# Reading a nanobody interface, edit by edit

The target is the Cupin 2 conserved barrel domain-containing protein of Streptomyces mangrovisoli.

Target sequence: MPKVSKLTASRVQQFGPVTDRREDMDGYTVEFVSFAADADLDGPLQALPGGQCPCPHWGYVFAGHVRFVFDDHEEVYETGDAFYTPPGHRPYVDAGTELLQFSPTEQLAELEQAIAKWMSQQQDG

Starting nanobody, numbered sequentially rather than by an antibody scheme: QVQLVETGGGLVQAGGSLRLSCAASGSTDSIYAMGWFRQAPGKEREFVATIYWVDGITYYADSVKGRFTISRDNGKNMVYLQMHSLKPEDTAIYYCAARVLFLFFYREEYNYWGQGTQVTVSS

Backbone model:
Amino acid sequence: MPKVSKLTASRVQQFGPVTDRREDMDGYTVEFVSFAADADLDGPLQALPGGQCPCPHWGYVFAGHVRFVFDDHEEVYETGDAFYTPPGHRPYVDAGTELLQFSPTEQLAELEQAIAKWMSQQQDG
Amino acid sequence: QVQLVETGGGLVQAGGSLRLSCAASGSTDSIYAMGWFRQAPGKEREFVATIYWVDGITYYADSVKGRFTISRDNGKNMVYLQMHSLKPEDTAIYYCAARVLFLFFYREEYNYWGQGTQVTVSS
Repeated sequence: MPKVSKLTASRVQQFGPVTDRREDMDGYTVEFVSFAADADLDGPLQALPGGQCPCPHWGYVFAGHVRFVFDDHEEVYETGDAFYTPPGHRPYVDAGTELLQFSPTEQLAELEQAIAKWMSQQQDG
Repeated sequence: QVQLVETGGGLVQAGGSLRLSCAASGSTDSIYAMGWFRQAPGKEREFVATIYWVDGITYYADSVKGRFTISRDNGKNMVYLQMHSLKPEDTAIYYCAARVLFLFFYREEYNYWGQGTQVTVSS
């Protein structure tokens, strides 16, 4: 597919106040993400060394604020910013944020598989 | 966004067998585990079995180990519970449940539940 829009994305996930609309394009996964509430990845990132996301992102903020926390600094991106977020971050997203991000499909899949595998090793009880 | 439908319940004599099926539909590509729970009248819902997609790891409640087997259809959104050596104590409504991985709104609990199917084991 040479392009994707919010309403044409083939994979749509909505869980509570967060909606993710994504498409795989030429080795990158394109995501339009809407946040109706504050959100973070602190829970699932427990599966990873240092509790940090290893997947880089390139994106644009249509509205709102996102903060990426690194070991020794943080970056805040807001409405109108195009951004690059290198590996080693923790995201904190404010309610009302609408963003677009591109991630290498293989690295995103590896992240998700690592989290799922870690979860499978927690005892159900 | 995910719908779960159980089938295969019914009446069976003690010592008998049943196979329950659960079909998942909707936004199923984020499901990373599915499982079975049961609830007898007047009791709390209890865990029966779970299976994880990424590695096929299974877990069972002690009360069903060796008698029940959870399995999945490869590449399909189907989960099965094969029940053998059924006892009257296995009588319950059996529920299928699914856990989804959704990174920005992470929850550790089962997110979706079916309506349940009745299993009755007569003596």

All structures and binding changes here are computed predictions, not measurements.

## 1. I57→T and F102→L

In the starting binder, our first baseline, I57 in CDR2 grazes target S120, and F102 in CDR3 rests against target Q13, F15, V18 and D20. Would you expect I57→T with F102→L to loosen the binder's hold?

Result: No, the predicted hold is about the same, and the baseline stays. L102 loses target Q13 but keeps its other partners, while binder V100 picks up Q13. An aromatic ring seems dispensable here.

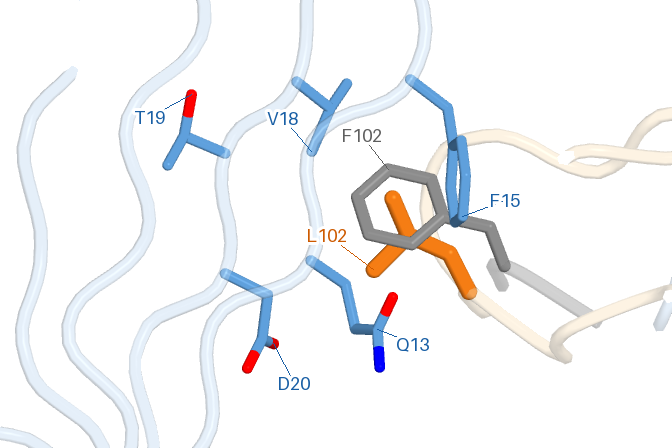
F102→L beside target Q13, F15, V18 and D20, with the old side chain gray, the new one orange and the target's residues blue. Here and below, any dashes link polar atoms that lie close in one sampled model; the discussion ignores those that don't recur across predictions.

## 2. D29→E, L101→I and N111→D

Binder D29 in CDR1 brushes target R11. In CDR3, L101 meets target E112, I115 and M119, and N111 meets target F15. Do D29→E, L101→I and N111→D compromise binding?

Result: Yes, predicted binding is compromised, and the edits are dropped. The variant cannot be placed reliably, so no contacts explain the loss. Isoleucine branches closer to the backbone and might fit the target helix less well, but that edit is not isolated.

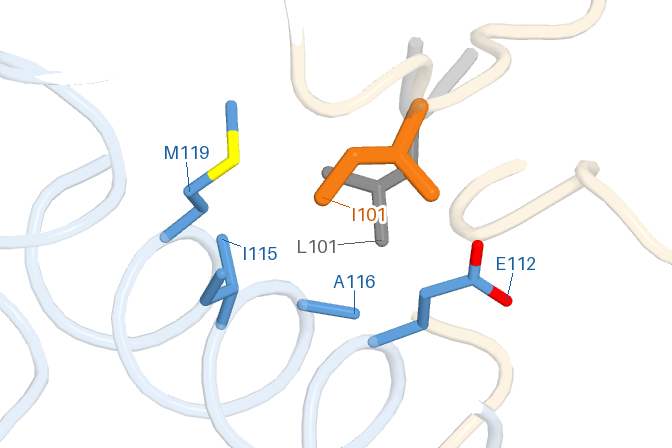
L101→I beside target E112, I115, A116 and M119.

## 3. F105→R and N111→I

In CDR3, F105 lies along target F15, G16, P17 and V18, and N111 also touches target F15. Is the variant with F105→R and N111→I a poorer binder than the baseline?

Result: Yes, it is predicted to be far poorer, with no dependable pose. Putting a charge against a largely nonpolar patch is a plausible cause, though N111→I may contribute.

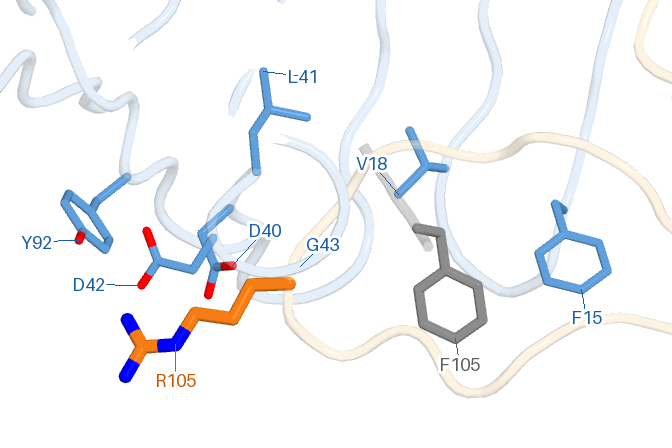
F105→R, overlaid on the baseline pose, near target F15, V18, D40 and L41.

## 4. F104→W and F105→Y

Binder F104 in CDR3 sits among target F35, L41 and P91, while its neighbor F105 covers target F15 through V18. Which tag fits F104→W with F105→Y: better, worse or tie?

Result: Better, by prediction, and this becomes the baseline. W104 keeps the old partners and adds target V18, A39, D40 and V93. Y105 gives up target V18, and binder Y112 gains target F15. The larger indole ring probably fills a hydrophobic pocket more completely, although the two edits cannot be credited separately.

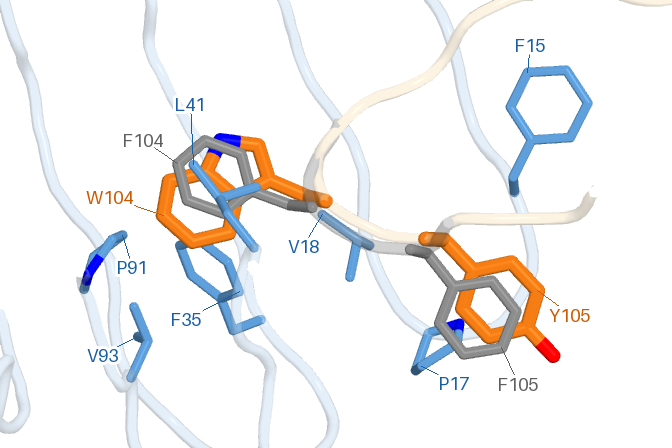
F104→W and F105→Y among target F15, P17, V18, F35, L41, P91 and V93.

## 5. R99→G and F102→M

In CDR3, R99 hydrogen-bonds to target Q123, and F102 covers target Q13, F15, V18 and D20. Is binding preserved with R99→G and F102→M?

Result: No, predicted binding is greatly reduced, and the baseline stays. No trustworthy pose emerges. Glycine removes a hydrogen-bonding side chain and may make the base of the loop too flexible, but methionine's share is unknown.

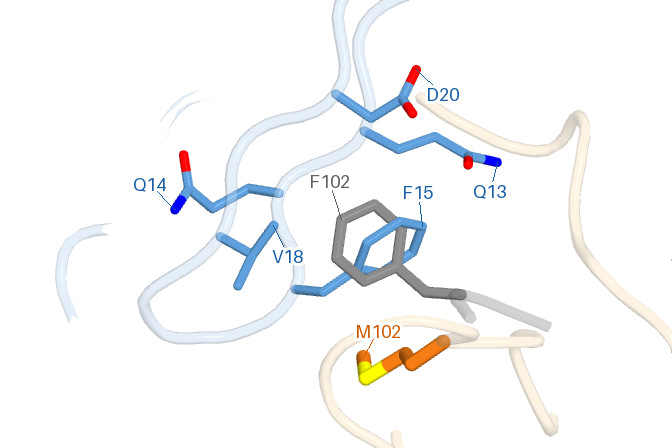
F102→M beside target Q13, Q14, F15, V18 and D20.

## 6. V54→Y and D55→N

In CDR2, V54 nestles against target Q113, A116 and K117, and D55 hydrogen-bonds to target S120. How does binding shift, if at all, with V54→Y and D55→N?

Result: It shifts sharply downward in the model. Y54 hydrogen-bonds to target K117 but loses Q113 and A116, and N55 has no stable partner. Nearby contacts rearrange, including a new bond from binder Y52 to target D124. This face of the helix may prefer a compact side chain next to a charged hydrogen-bond acceptor.

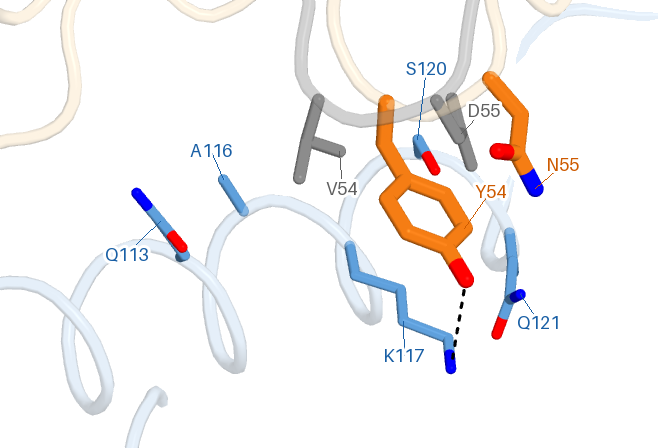
V54→Y and D55→N beside target Q113, A116, K117 and S120.

## 7. S27→L, Y59→R and R107→K

Binder Y59 in CDR2 hydrogen-bonds to the backbone of target S120 and leans on target Q123. S27 in CDR1 and R107 in CDR3 only skim target V12 and M119, respectively. Would you expect S27→L, Y59→R and R107→K to loosen the hold?

Result: Yes, the modelled hold loosens. L27 settles against target R11 and V12, and K107 changes little, but R59 loses the backbone bond. Binder F47 also loses target G125, and binder R99 its bond to target Q123. These losses probably outweigh the CDR1 gain.

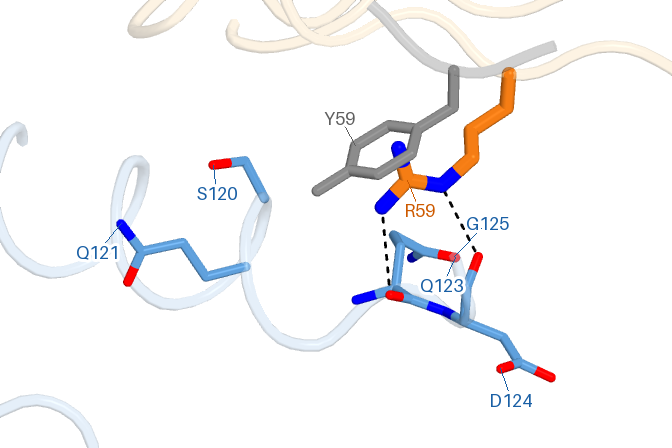
Y59→R beside target S120, Q123, D124 and G125.

## 8. D55→S and Y59→F

Binder D55 and Y59 both hydrogen-bond to target S120, and Y59 also touches target Q123. Do D55→S and Y59→F compromise binding?

Result: Yes, predicted binding is severely compromised, and the pose is uncertain. Phenylalanine lacks tyrosine's hydroxyl and serine is shorter than aspartate, so both bonds may be lost together.

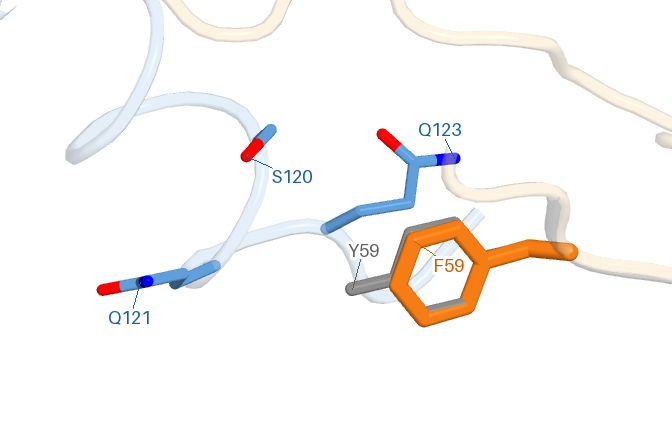
Y59→F, overlaid on the baseline pose, near target S120, Q121 and Q123.

## 9. W53→L and Y106→F

Binder W53 in CDR2 makes no lasting target contact, while Y106 in CDR3 touches target G43, P44 and M119. Is the variant with W53→L and Y106→F a poorer binder than the baseline?

Result: No, it is a better predicted binder and becomes the baseline. L53 stays out of contact. F106 keeps the old partners and adds target I115, and binder Y52 gains target M119. Shedding a hydroxyl may suit these nonpolar surroundings, though W53→L could act indirectly.

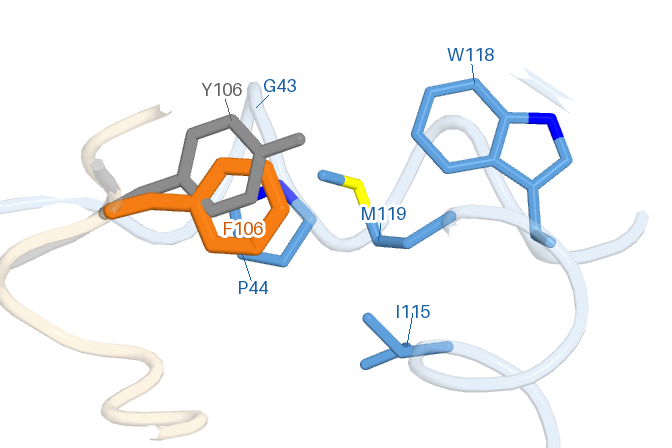
Y106→F beside target G43, P44, I115 and M119.

## 10. G56→D, F106→L and E108→G

Neither G56 in CDR2 nor E108 in CDR3 steadily touches the target. Binder F106 contacts target G43, P44, I115 and M119. How would you tag G56→D, F106→L and E108→G together: better, worse or tie?

Result: Better in the prediction, and all three edits join the baseline. L106 keeps only target M119, which G108 grazes, and D56 has no partner. Binder Y52 gains packing against target D124, while binder Y59 and L103 lose target Q123 and P44, respectively. The contacts do not explain the improvement.

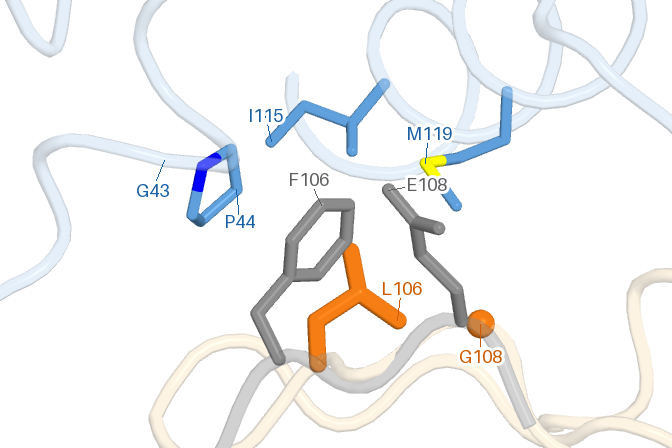
F106→L and E108→G near target G43, P44, I115 and M119.

## 11. L103→I and N111→D

In CDR3, L103 touches target I115 and N111 touches target F15. Is binding preserved with L103→I and N111→D?

Result: Yes, predicted binding is essentially preserved, and the baseline stays. Both contacts persist, and I103 adds target L41. Among other shifts, the backbone of binder L101 gains a bond to target Q13, while binder Y52 loses target M119 and D124. Gains and losses may cancel.

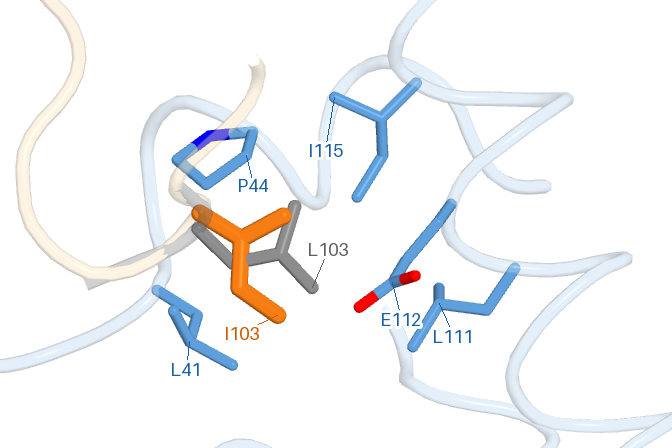
L103→I beside target L41, P44, L111, E112 and I115.

## 12. Y52→F and L103→F

Binder Y52 in CDR2 lies against target M119, S120 and D124, hydrogen-bonding to the last. Binder L103 touches target I115. Which way, if any, does binding shift with Y52→F and L103→F?

Result: Computed binding shifts far downward. F52 loses target D124, while F103 adds target L108, L111 and E112. The lost bond may matter, but variant 11 loses it without an overall penalty, so the bulkier ring at binder position 103 is also suspect. More contact need not mean a better fit.

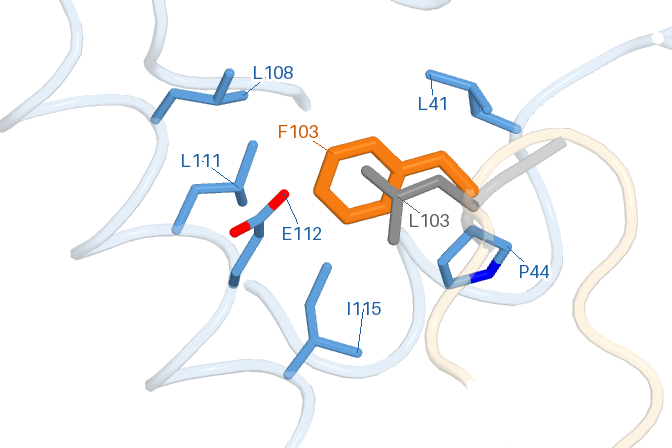
L103→F among target L41, P44, L108, L111, E112 and I115.

## 13. F102→I and G108→P

Binder F102 spans target Q13, F15, V18 and D20, and binder G108 brushes target M119. Would you expect F102→I with G108→P to loosen the hold?

Result: Yes, the predicted hold loosens. I102 retains only target F15, and P108 has no steady contact. Leucine covers more of this patch in variant 1, suggesting that shape matters as well as hydrophobicity. Proline may also constrain the loop.

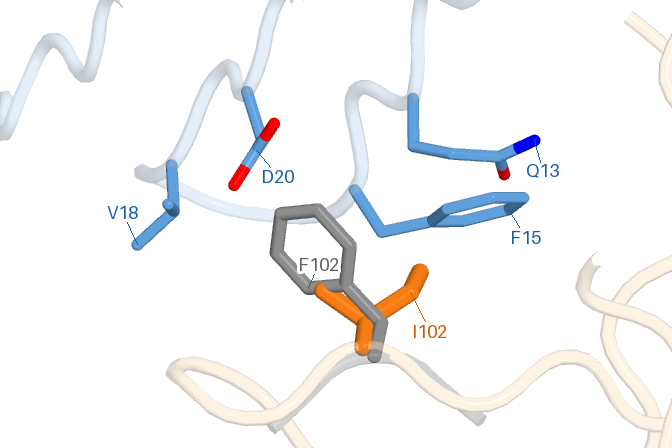
F102→I beside target Q13, F15, V18 and D20.

## 14. D29→R, S30→K and Y105→F

In CDR1, D29 skims target R11 and S30 hydrogen-bonds to target Q13. Binder Y105 rests on target F15, G16 and P17. Do D29→R, S30→K and Y105→F compromise binding?

Result: Yes, modelled binding suffers heavily, with no reliable pose to inspect. New positive charges near target R11 could be repelled, and lysine may not reproduce serine's short bond. A cost from Y105→F is also possible.

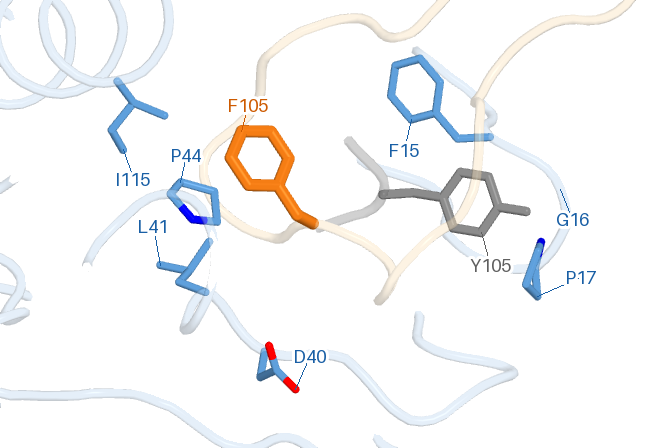
Y105→F with target F15, G16, P17, D40 and L41.

## 15. Y105→F and Y110→R

In CDR3, Y105 lines target F15, G16 and P17, while Y110 lightly touches target D124. Is the variant with Y105→F and Y110→R a poorer binder than the baseline?

Result: Yes, a far poorer one by prediction. F105 keeps the same partners and R110 has none, so the contacts say little about so large a drop. Binder Y110 might support the loop's shape, or the hydroxyl of Y105 might matter.

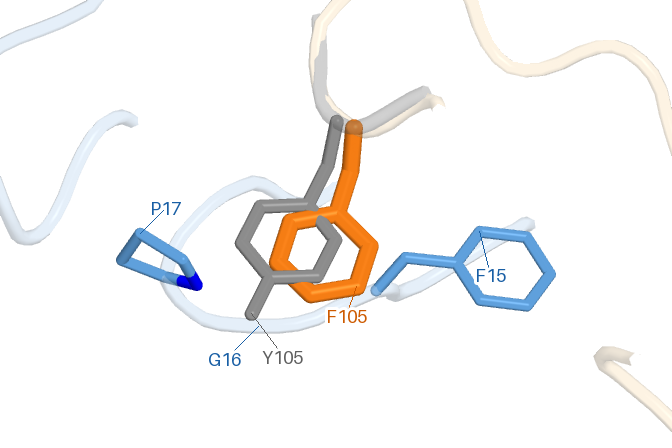
Y105→F beside target F15, G16 and P17.

## 16. Y59→S and F102→M

Binder Y59 bonds to the backbone of target S120 and touches target D124. Binder F102 covers target Q13, F15, V18 and D20. Is Y59→S with F102→M better, worse or a tie?

Result: Worse, as computed. M102 keeps the old partners and adds target T19, whereas S59 loses contact. The likelier cause is that serine cannot reach as far as tyrosine.

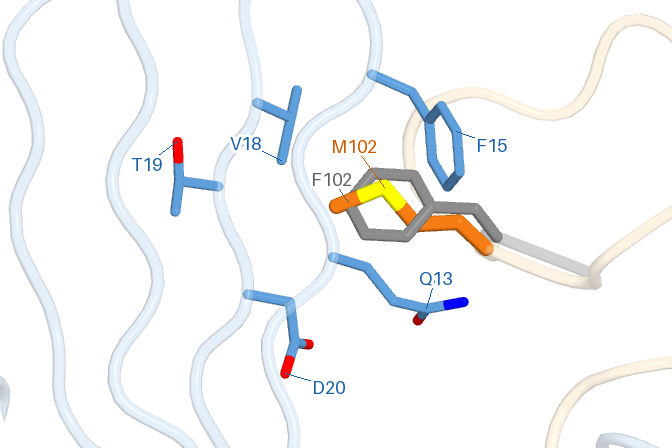
F102→M beside target Q13, F15, V18, T19 and D20.

## 17. W104→L and Y110→A

Binder W104 fills the pocket around target V18, F35, L41, P91 and V93, and binder Y110 grazes target D124. Is binding preserved with W104→L and Y110→A?

Result: No, predicted binding falls steeply, and the variant finds no convincing pose. Leucine probably underfills the pocket, though losing the ring of Y110 may also hurt.

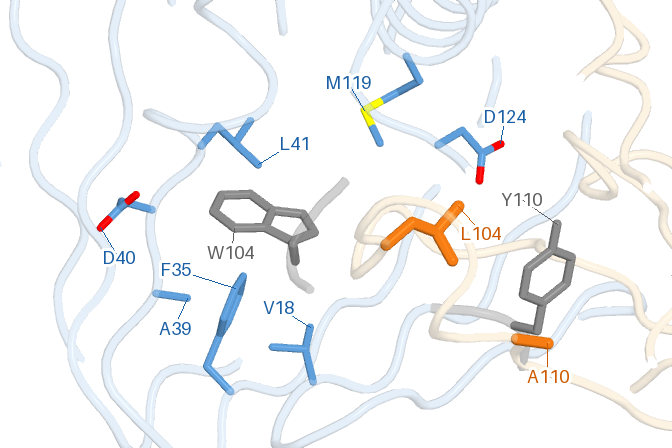
W104→L and Y110→A, overlaid on the baseline pose, with target V18, F35, L41, M119 and D124.

## 18. Y52→D, V100→L and Y110→E

Binder Y52 contacts target M119 and S120 and bonds to target D124, which binder Y110 brushes. V100 in CDR3 touches target F15. How does binding shift, if at all, with Y52→D, V100→L and Y110→E?

Result: It shifts far downward in the prediction. D52 keeps only a hydrogen bond with target S120, L100 still meets target F15, and E110 has no steady partner. Binder R99 gains target Q123, but binder V54 and D55 lose their helix contacts. The added negative charges may be repelled by target D124.

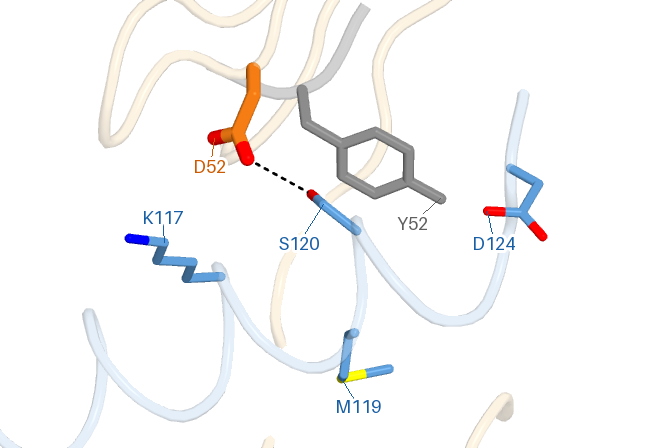
Y52→D beside target K117, M119, S120 and D124.

## The final design and its lessons

The best design is variant 10, predicted to bind far better than the start. It carries W53→L, G56→D, F104→W, F105→Y, Y106→L and E108→G.

Final sequence: QVQLVETGGGLVQAGGSLRLSCAASGSTDSIYAMGWFRQAPGKEREFVATIYLVDDITYYADSVKGRFTISRDNGKNMVYLQMHSLKPEDTAIYYCAARVLFLWYLRGEYNYWGQGTQVTVSS

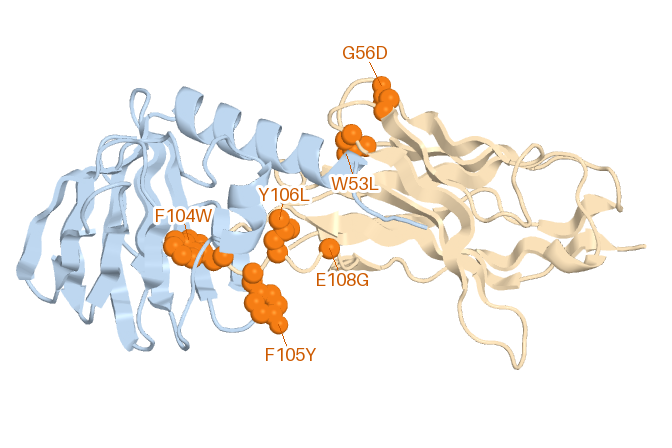
The final complex, with the target pale blue, the binder pale orange and side chains that differ from the start as orange spheres.

The predictions favor a hydrophobic CDR3: tryptophan at binder position 104 for the pocket around target F35, L41 and P91, and tyrosine at 105 along target F15 to P17. Binder position 102 suits phenylalanine or leucine, 103 leucine or isoleucine, and 101 and 106 do well with leucine against the target helix.

They also favor a compact V54 and a set of polar anchors on the binder: S30 to target Q13, D55 and Y59 to target S120, and Y52 and R99 to target D124, the last through a salt bridge.

They disfavor shrinking binder W104, stripping those anchors, replacing binder Y110 despite its slight contact, and adding like charges near target R11 or D124. Because every variant combines edits, each preference remains an inference.